Designing a nanobody against a Mesorhizobium carrier domain

The target was a carrier domain-containing protein from Mesorhizobium sp., possibly a single domain of a larger chain.

Target sequence: MGGMKLIREVYTGVDWPLLDSFGEHRPSRLMQDQVTEAIYAAIEEVNLQLPHEQRLEKSLQTRFFGPDGSGLDSLGLVNLIVLVEQKVEEHAGKSISLVNDEVMSLSDSPFESVAKLSNFITSQLQS

Starting nanobody: DVQLVESGGGLVQPGGSLRLSCAASESIFSSKRMAWYRQGPGEQRELVAVILSERIKVYADSVKGRFTISRDNAKNMVYLLMSNLRPEDTAVYYCNRLLGTPWGQGTQVTVSS

Computed backbone of the complex, before any changes:
């Protein structure tokens, strides 16, 4: 009476593409892509309030600030960080807090560039 | 429902001081991250100071060293102590939670000789 179902599962356990495709593919890379897109969306929104010559590029190499005085000031950086929190929740469906004592006191700041921020957020969402 | 009330603004001479106060409803205050914004004539509203925790306060470069944000959690109050005021500090000042809505009426600060 149940033997037909069991035979089918034995058959499909070896080579059943539907089981192999069931959301097991590269979850960390998809997450990082969603995080990066969220950061780009935050950059777009910040850019609407910046003079054209001060606008940030949407690139992994884009720096938010640097020791040479380039990039956002403290006000602009806080605004961007909070927008990133909002966009990450919208794009990836997960909450993250980037504005706290621990993160703001890190000596190797994740807010230096898009790439660093994307890596940091992705690692926080996976832990 | 009135959720934010700014006060303490006024007319002051350059170099003077003012203390702004913000009474916030408990629901707004419980979100933890409070800020002061300002809007000058014909300008967009801009962030001036934020208190992220009792130990982390961030300021716009234009006000660093002159303005101090603080909070009193028991009274649900946020303050902005402004010293060495300049004419370019003239604006309507607003408090809110960071990225929050709606806005209060604000309090006018005018720095004029």
């Amino acid at each position: 009476m149940g033997g037909m179902k069991l035979i089918r599962e034995v058959y499909t356990g070896v080579d059943w593409p539907l089981l192999d495709s069931f959301g097991e593919h590269r979850p960390s890379r998809l997450m990082q892509d969603q995080v990066t897109e969220a950061i780009y969306a935050a950059i777009e929104e910040v850019n609407l309030q910046l003079p054209h010559e001060q606008r940030l590029e949407k690139s992994l190499q884009t720096r938010f600030f640097g020791p040479d005085g380039s990039g956002l000031d403290s006000l602009g950086l806080v605004n961007l960080i909070v927008l990133v929190e909002q966009k990450v929740e919208e794009h990836a469906g997960k909450s993250i807090s980037l504005v706290n004592d621990e993160v703001m006191s890190l000596s190797d700041s994740p807010f230096e560039s898009v790439a660093k921020l994307s890596n940091f957020i992705t690692s926080q969402l996976q832990s | 429902d009135v959720q934010l009330v700014e006060s303490g603004g006024g007319l002051v001479q350059p170099g003077g001081s003012l203390r702004l106060s913000c009474a916030a409803s408990e629901s707004i205050f419980s979100s933890k991250r409070m800020a002061w914004y300002r809007q000058g004539p014909g300008e967009q509203r801009e962030l001036v100071a934020v208190i992220l925790s009792e130990r982390i306060k961030v300021y716009a470069d234009s006000v660093k060293g002159r303005f101090t944000i603080s909070r009193d959690n028991a009274k649900n109050m946020v303050y902005l102590l402004m010293s060495n005021l300049r004419p370019e500090d003239t604006a309507v000042y607003y408090c809110n939670r960071l990225l929050g809505t709606p806005w209060g009426q604000g309090t006018q600060v005018t720095v004029s000789s």

The site comprised target helix residues L48, Q49, S74, L75, V78, N79, V82, L83, E85, Q86, D101 and M104, and loop residues D73, S97, V99 and N100. Numbering runs sequentially along each chain, without an antibody scheme. All structures and outcomes here were computed, and none was tested by experiment.

Mutations were made in the nanobody, each round on the best design so far, called the baseline. The first baseline was the starting design.

Round 1. R33I/L52S/Y59V/L99F had a negative predicted effect. Binder R33 in CDR1 had formed a salt bridge with target E85 and, like L52 in CDR2, lain against target V99. Y59 had grazed the target, and L99 in CDR3 had rested on target V82. The variant had no reliable pose, so no single mutation could be blamed.

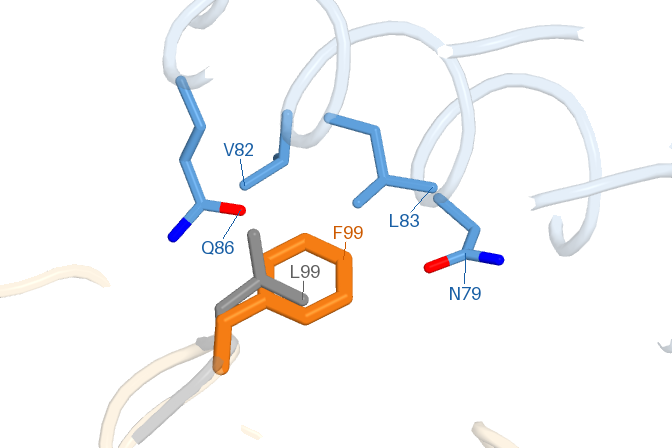
L99F laid onto the earlier pose near target N79, V82, L83 and Q86, with the old side chain gray, the new one orange and target residues blue. Only one of the repeated predictions is pictured each time, with dashes for its possible hydrogen bonds; the description keeps to bonds found in a majority of the models.

Round 2. For S53P in CDR2, the predicted effect was negative. The serine had hydrogen-bonded to target D101, and the variant could not be placed with confidence. Proline cannot donate a hydrogen bond and also restricts the backbone, either of which may have mattered.

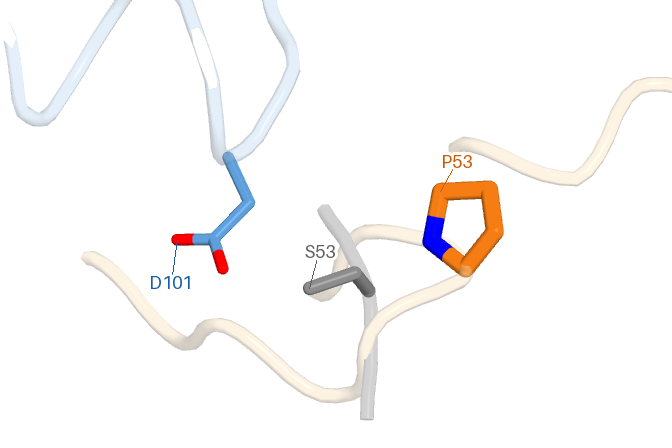
S53P beside target D101.

Round 3. L99H had a strongly positive predicted effect and became the baseline. Leucine had packed only on target V82. Histidine hydrogen-bonded to both the side chain and backbone of target N79 and packed against N79, V82, L83 and Q86, while binder framework residue L47 also gained contact with N79. A flat ring bearing polar nitrogens apparently suited this mix of amide and hydrocarbon groups.

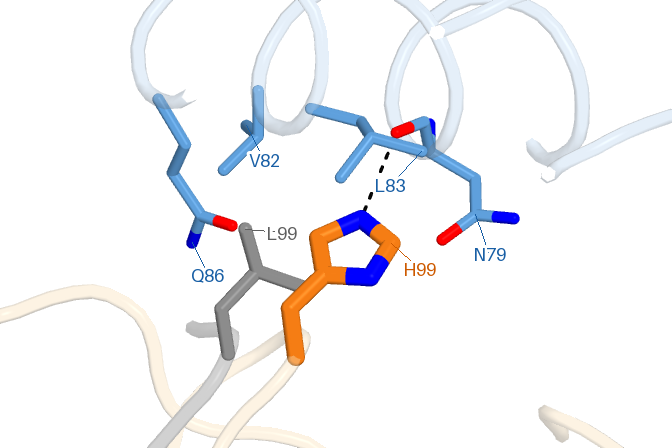
L99H with target N79, V82, L83 and Q86.

Round 4. The predicted effect of H99E was strongly negative. Glutamate merely brushed target N79, V82 and Q86, the hydrogen bonds disappeared, and binder L47 lost its contact with N79. Polarity alone seemed insufficient, perhaps because a carboxylate can neither donate to a backbone carbonyl nor pack like a ring.

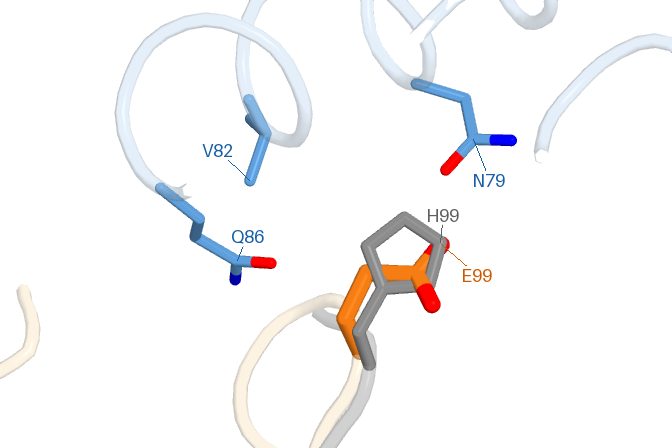
H99E near target N79, V82 and Q86, with the old binder laid onto the new pose.

Round 5. With L52N/I56F/Y59D/H99K, the predicted effect was strongly negative, and no dependable pose emerged. Binder L52 had packed on target V78 and V99, whereas I56 and Y59 had been peripheral. Losing the histidine's bonds to target N79 was a plausible cause, though it was not isolated.

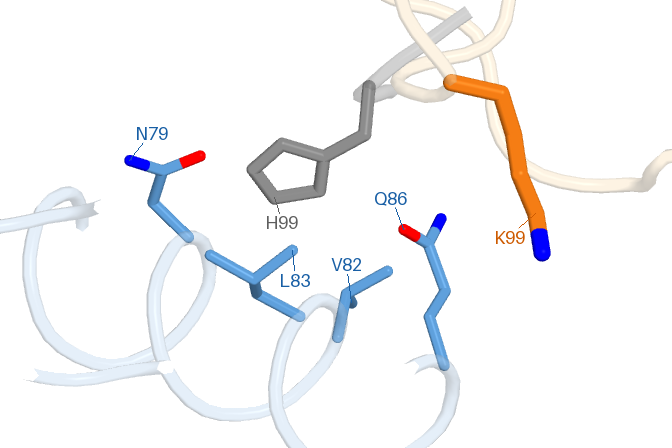
H99K laid onto the earlier pose near target N79, V82, L83 and Q86.

Round 6. L98I in CDR3 was neutral in the prediction and was not kept. Isoleucine packed on target V82 as leucine had, and binder R55 picked up packing against target D101. Either isomer appeared able to supply the hydrophobic contact.

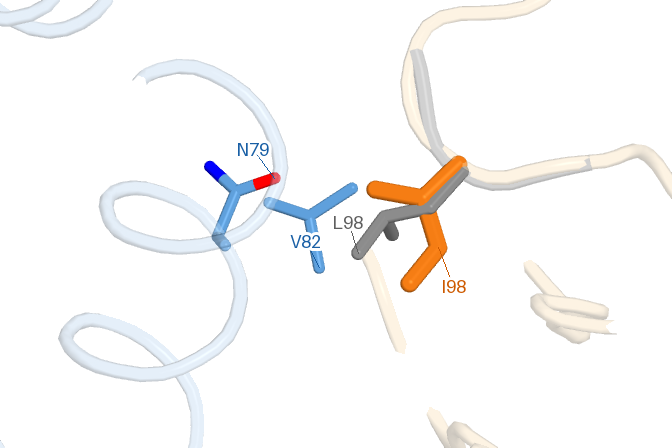
L98I near target N79 and V82, with the old binder laid onto the new pose.

Round 7. Y59H in CDR2 made no appreciable predicted difference, and the baseline stood. Both rings only skimmed target L75, so there was probably little to gain or lose.

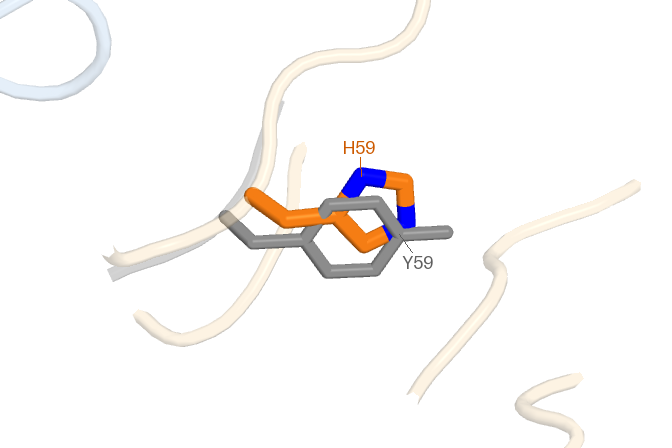
Y59H, with no target residue close enough to be drawn.

Round 8. The predicted effect of V50I/R55W/I56V/V58I, all in CDR2, was neutral, and the set was not kept. Both isoleucines retained the valines' contacts, with target L75 for position 50 and S74 and L75 for position 58, and each also reached V78. However, binder R55's salt bridge to target D101 was lost, and neither W55 nor V56 held a steady contact. Gains and losses may have cancelled.

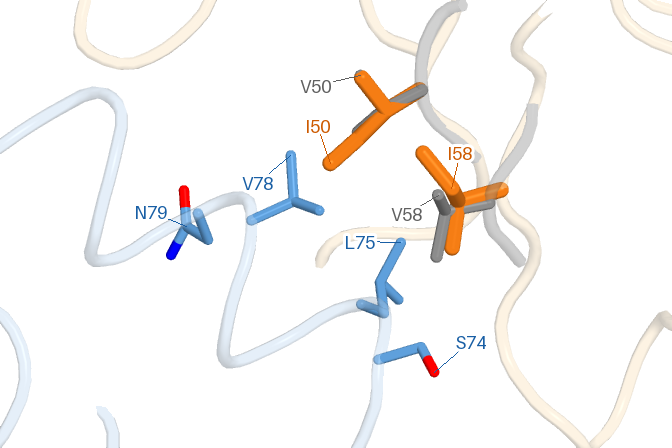
V58I and V50I with target S74, L75, V78 and N79.

Round 9. R33F/I56F/L98R/H99R had a strongly negative predicted effect. The variant, which had no trustworthy pose, gave up the groups that bonded to target E85 and N79. It also put a charge where binder L98 had covered the hydrophobic target V82. Any of these changes could have contributed.

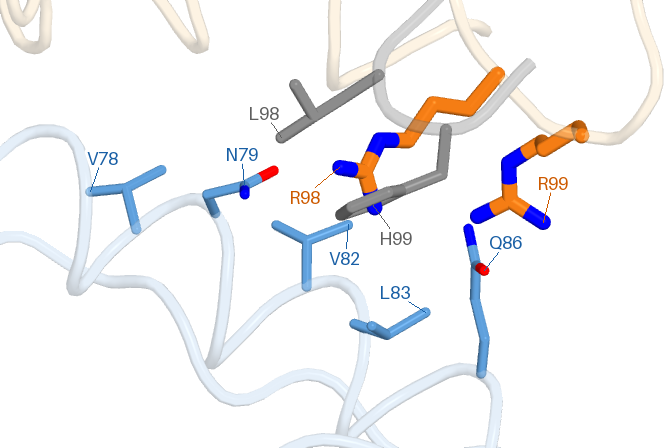
H99R and L98R laid onto the earlier pose near target V78, N79, V82, L83 and Q86.

Round 10. R33M/H99R gave a strongly negative predicted effect, and its placement was uncertain. Methionine could not reproduce binder R33's salt bridge with target E85. Arginine at 99 can donate hydrogen bonds, but it is long and charged, and may have fitted poorly where histidine had met target N79. The two effects could not be separated.

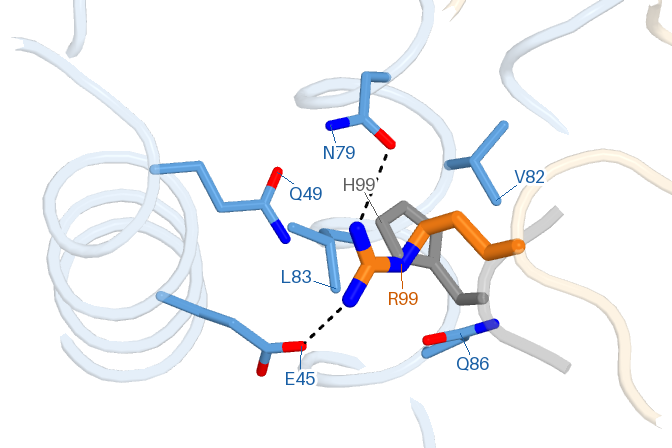
H99R with target E45, Q49, N79, V82, L83 and Q86.

Round 11. For R33Y/I56M, the predicted effect was positive, and the pair entered the baseline. Tyrosine replaced the salt bridge to target E85 with a hydrogen bond and packed on V82, E85 and V99, so a positive charge was not required there. Methionine packed on target N100 and M104, where isoleucine had only grazed N100 and D101. Broader packing at either position could explain the gain.

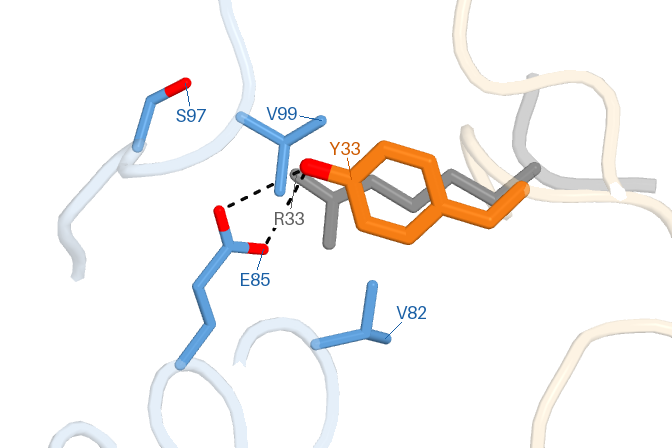
R33Y with target V82, E85, S97 and V99.

Round 12. Y33S/V50P/M56S/L98Y was strongly negative in its predicted effect, leaving no credible pose. The serines removed much of the bulk that had covered target V82, E85, V99, N100 and M104. Proline may have distorted the binder strand facing target L75, and tyrosine may have crowded V82, but individual contributions were unresolved.

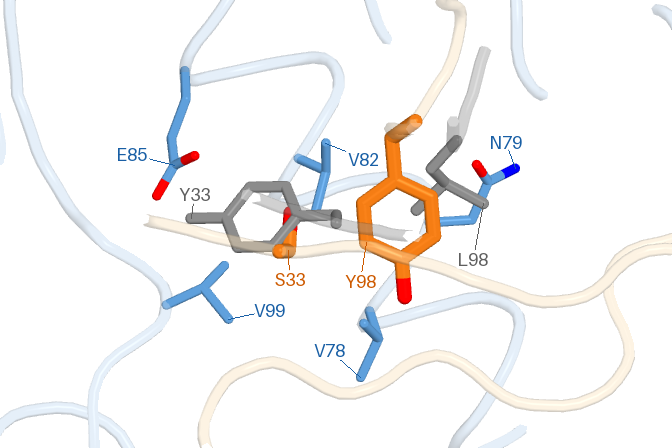
L98Y and Y33S with target V78, N79, V82, E85 and V99.

Round 13. The predicted effect of Y33T/L98V was strongly negative. Binder V98 still packed on target V82, but T33 lost the bond to E85 and scarcely reached target V99. Binder M56 and H99 also lost packing on target N100 and N79, respectively, although binder S53 gained a hydrogen bond to D101. The contacts pointed toward the missing tyrosine, without ruling out a cost from L98V.

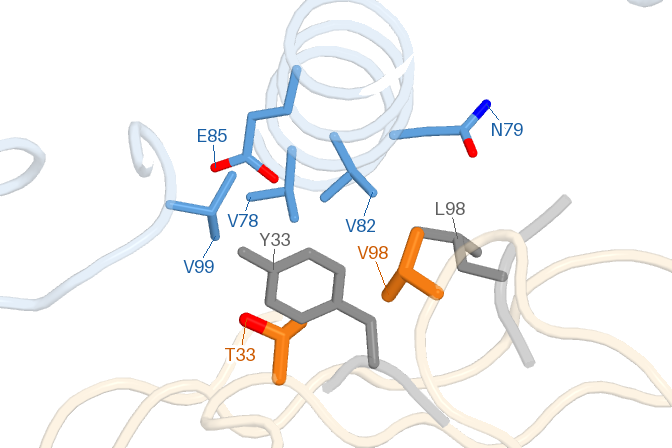
L98V and Y33T with target V78, N79, V82, E85 and V99.

Round 14. H99Y produced a strongly negative predicted effect, with no reliable pose. Tyrosine offers a ring and a hydrogen-bonding group, but it is longer than histidine and carries that group at its tip. It probably could not bond to target N79 while fitting against V82 and L83.

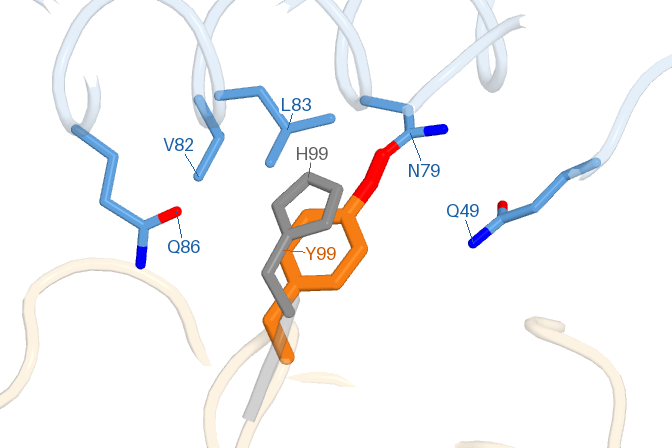
H99Y with target Q49, N79, V82, L83 and Q86.

Round 15. K32R/L52V/V58I/Y59N had a positive predicted effect and became the baseline. In CDR1, lysine had only brushed target S97, whereas arginine, with its several donor groups, hydrogen-bonded to S97 and the backbone of target V99. Binder V52 kept contact with V99 but lost V78, which I58 now reached, and N59 remained peripheral. The new hydrogen bonds were a plausible source of the gain, especially as V58I had also appeared in a neutral set, but no mutation was isolated.

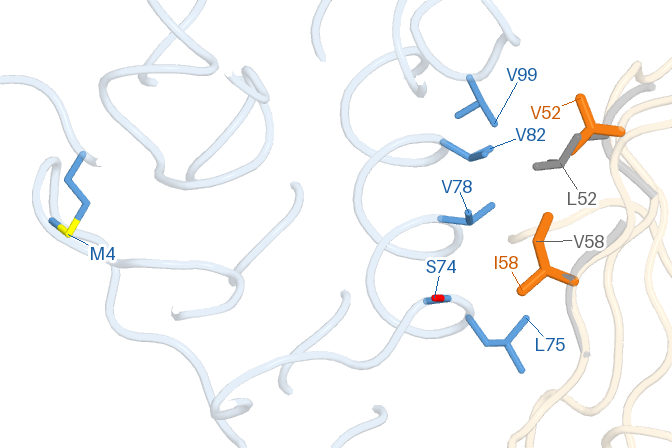
V58I and L52V with target M4, S74, L75, V78, V82 and V99.

Round 16. For H99V, the predicted effect was strongly negative, and no pose could be trusted. Valine's short hydrocarbon side chain cannot hydrogen-bond to target N79 and probably covered less of V82 and L83.

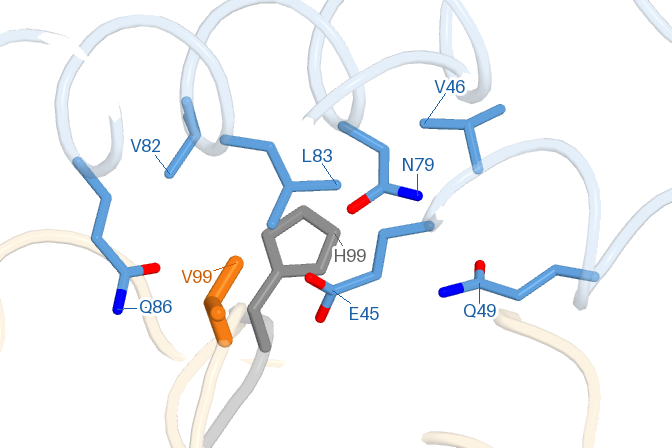
H99V with target E45, V46, Q49, N79, V82, L83 and Q86.

The best design overall came from round 15 and carried K32R/R33Y/L52V/I56M/V58I/Y59N/L99H. Its predicted interface was confident and far better than that of the starting design.

Final nanobody: DVQLVESGGGLVQPGGSLRLSCAASESIFSSRYMAWYRQGPGEQRELVAVIVSERMKINADSVKGRFTISRDNAKNMVYLLMSNLRPEDTAVYYCNRLHGTPWGQGTQVTVSS

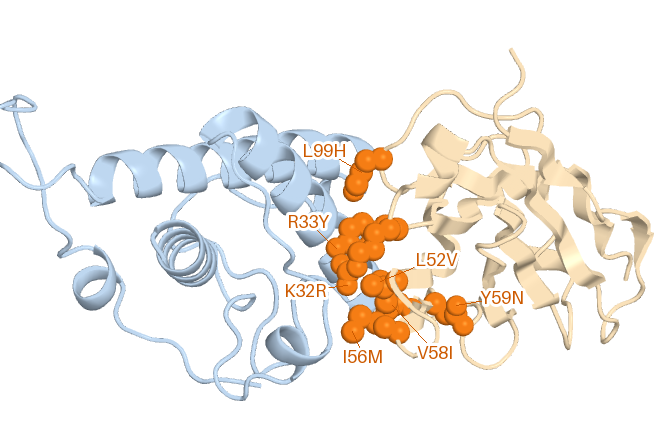
The final complex, with the target pale blue, the binder pale orange and side chains that differ from the start as orange spheres.

The predictions most clearly favored histidine at binder position 99, hydrogen-bonding to target N79 while packing on V82 and L83. Leucine was much poorer there, as were glutamate, tyrosine and valine, and lysine, arginine and phenylalanine appeared only in losing combinations. With less certainty, because they arrived alongside other mutations, the predictions favored tyrosine at 33 to meet target V82, E85 and V99, arginine at 32 to bond with the target's S97–V99 loop, and methionine at 56 beside target N100.

Around these positions, the favored designs covered the target's hydrophobic L75, V78, V82 and V99 with aliphatic side chains at binder positions 47, 50, 52, 58 and 98, and paired binder R55 with target D101. Position 59 contributed little contact, and binder D61 remained near the like-charged target D73, a possible repulsion that was never probed. The predictions argued against replacing H99, against proline at 53 and, more tentatively, against small side chains at 33.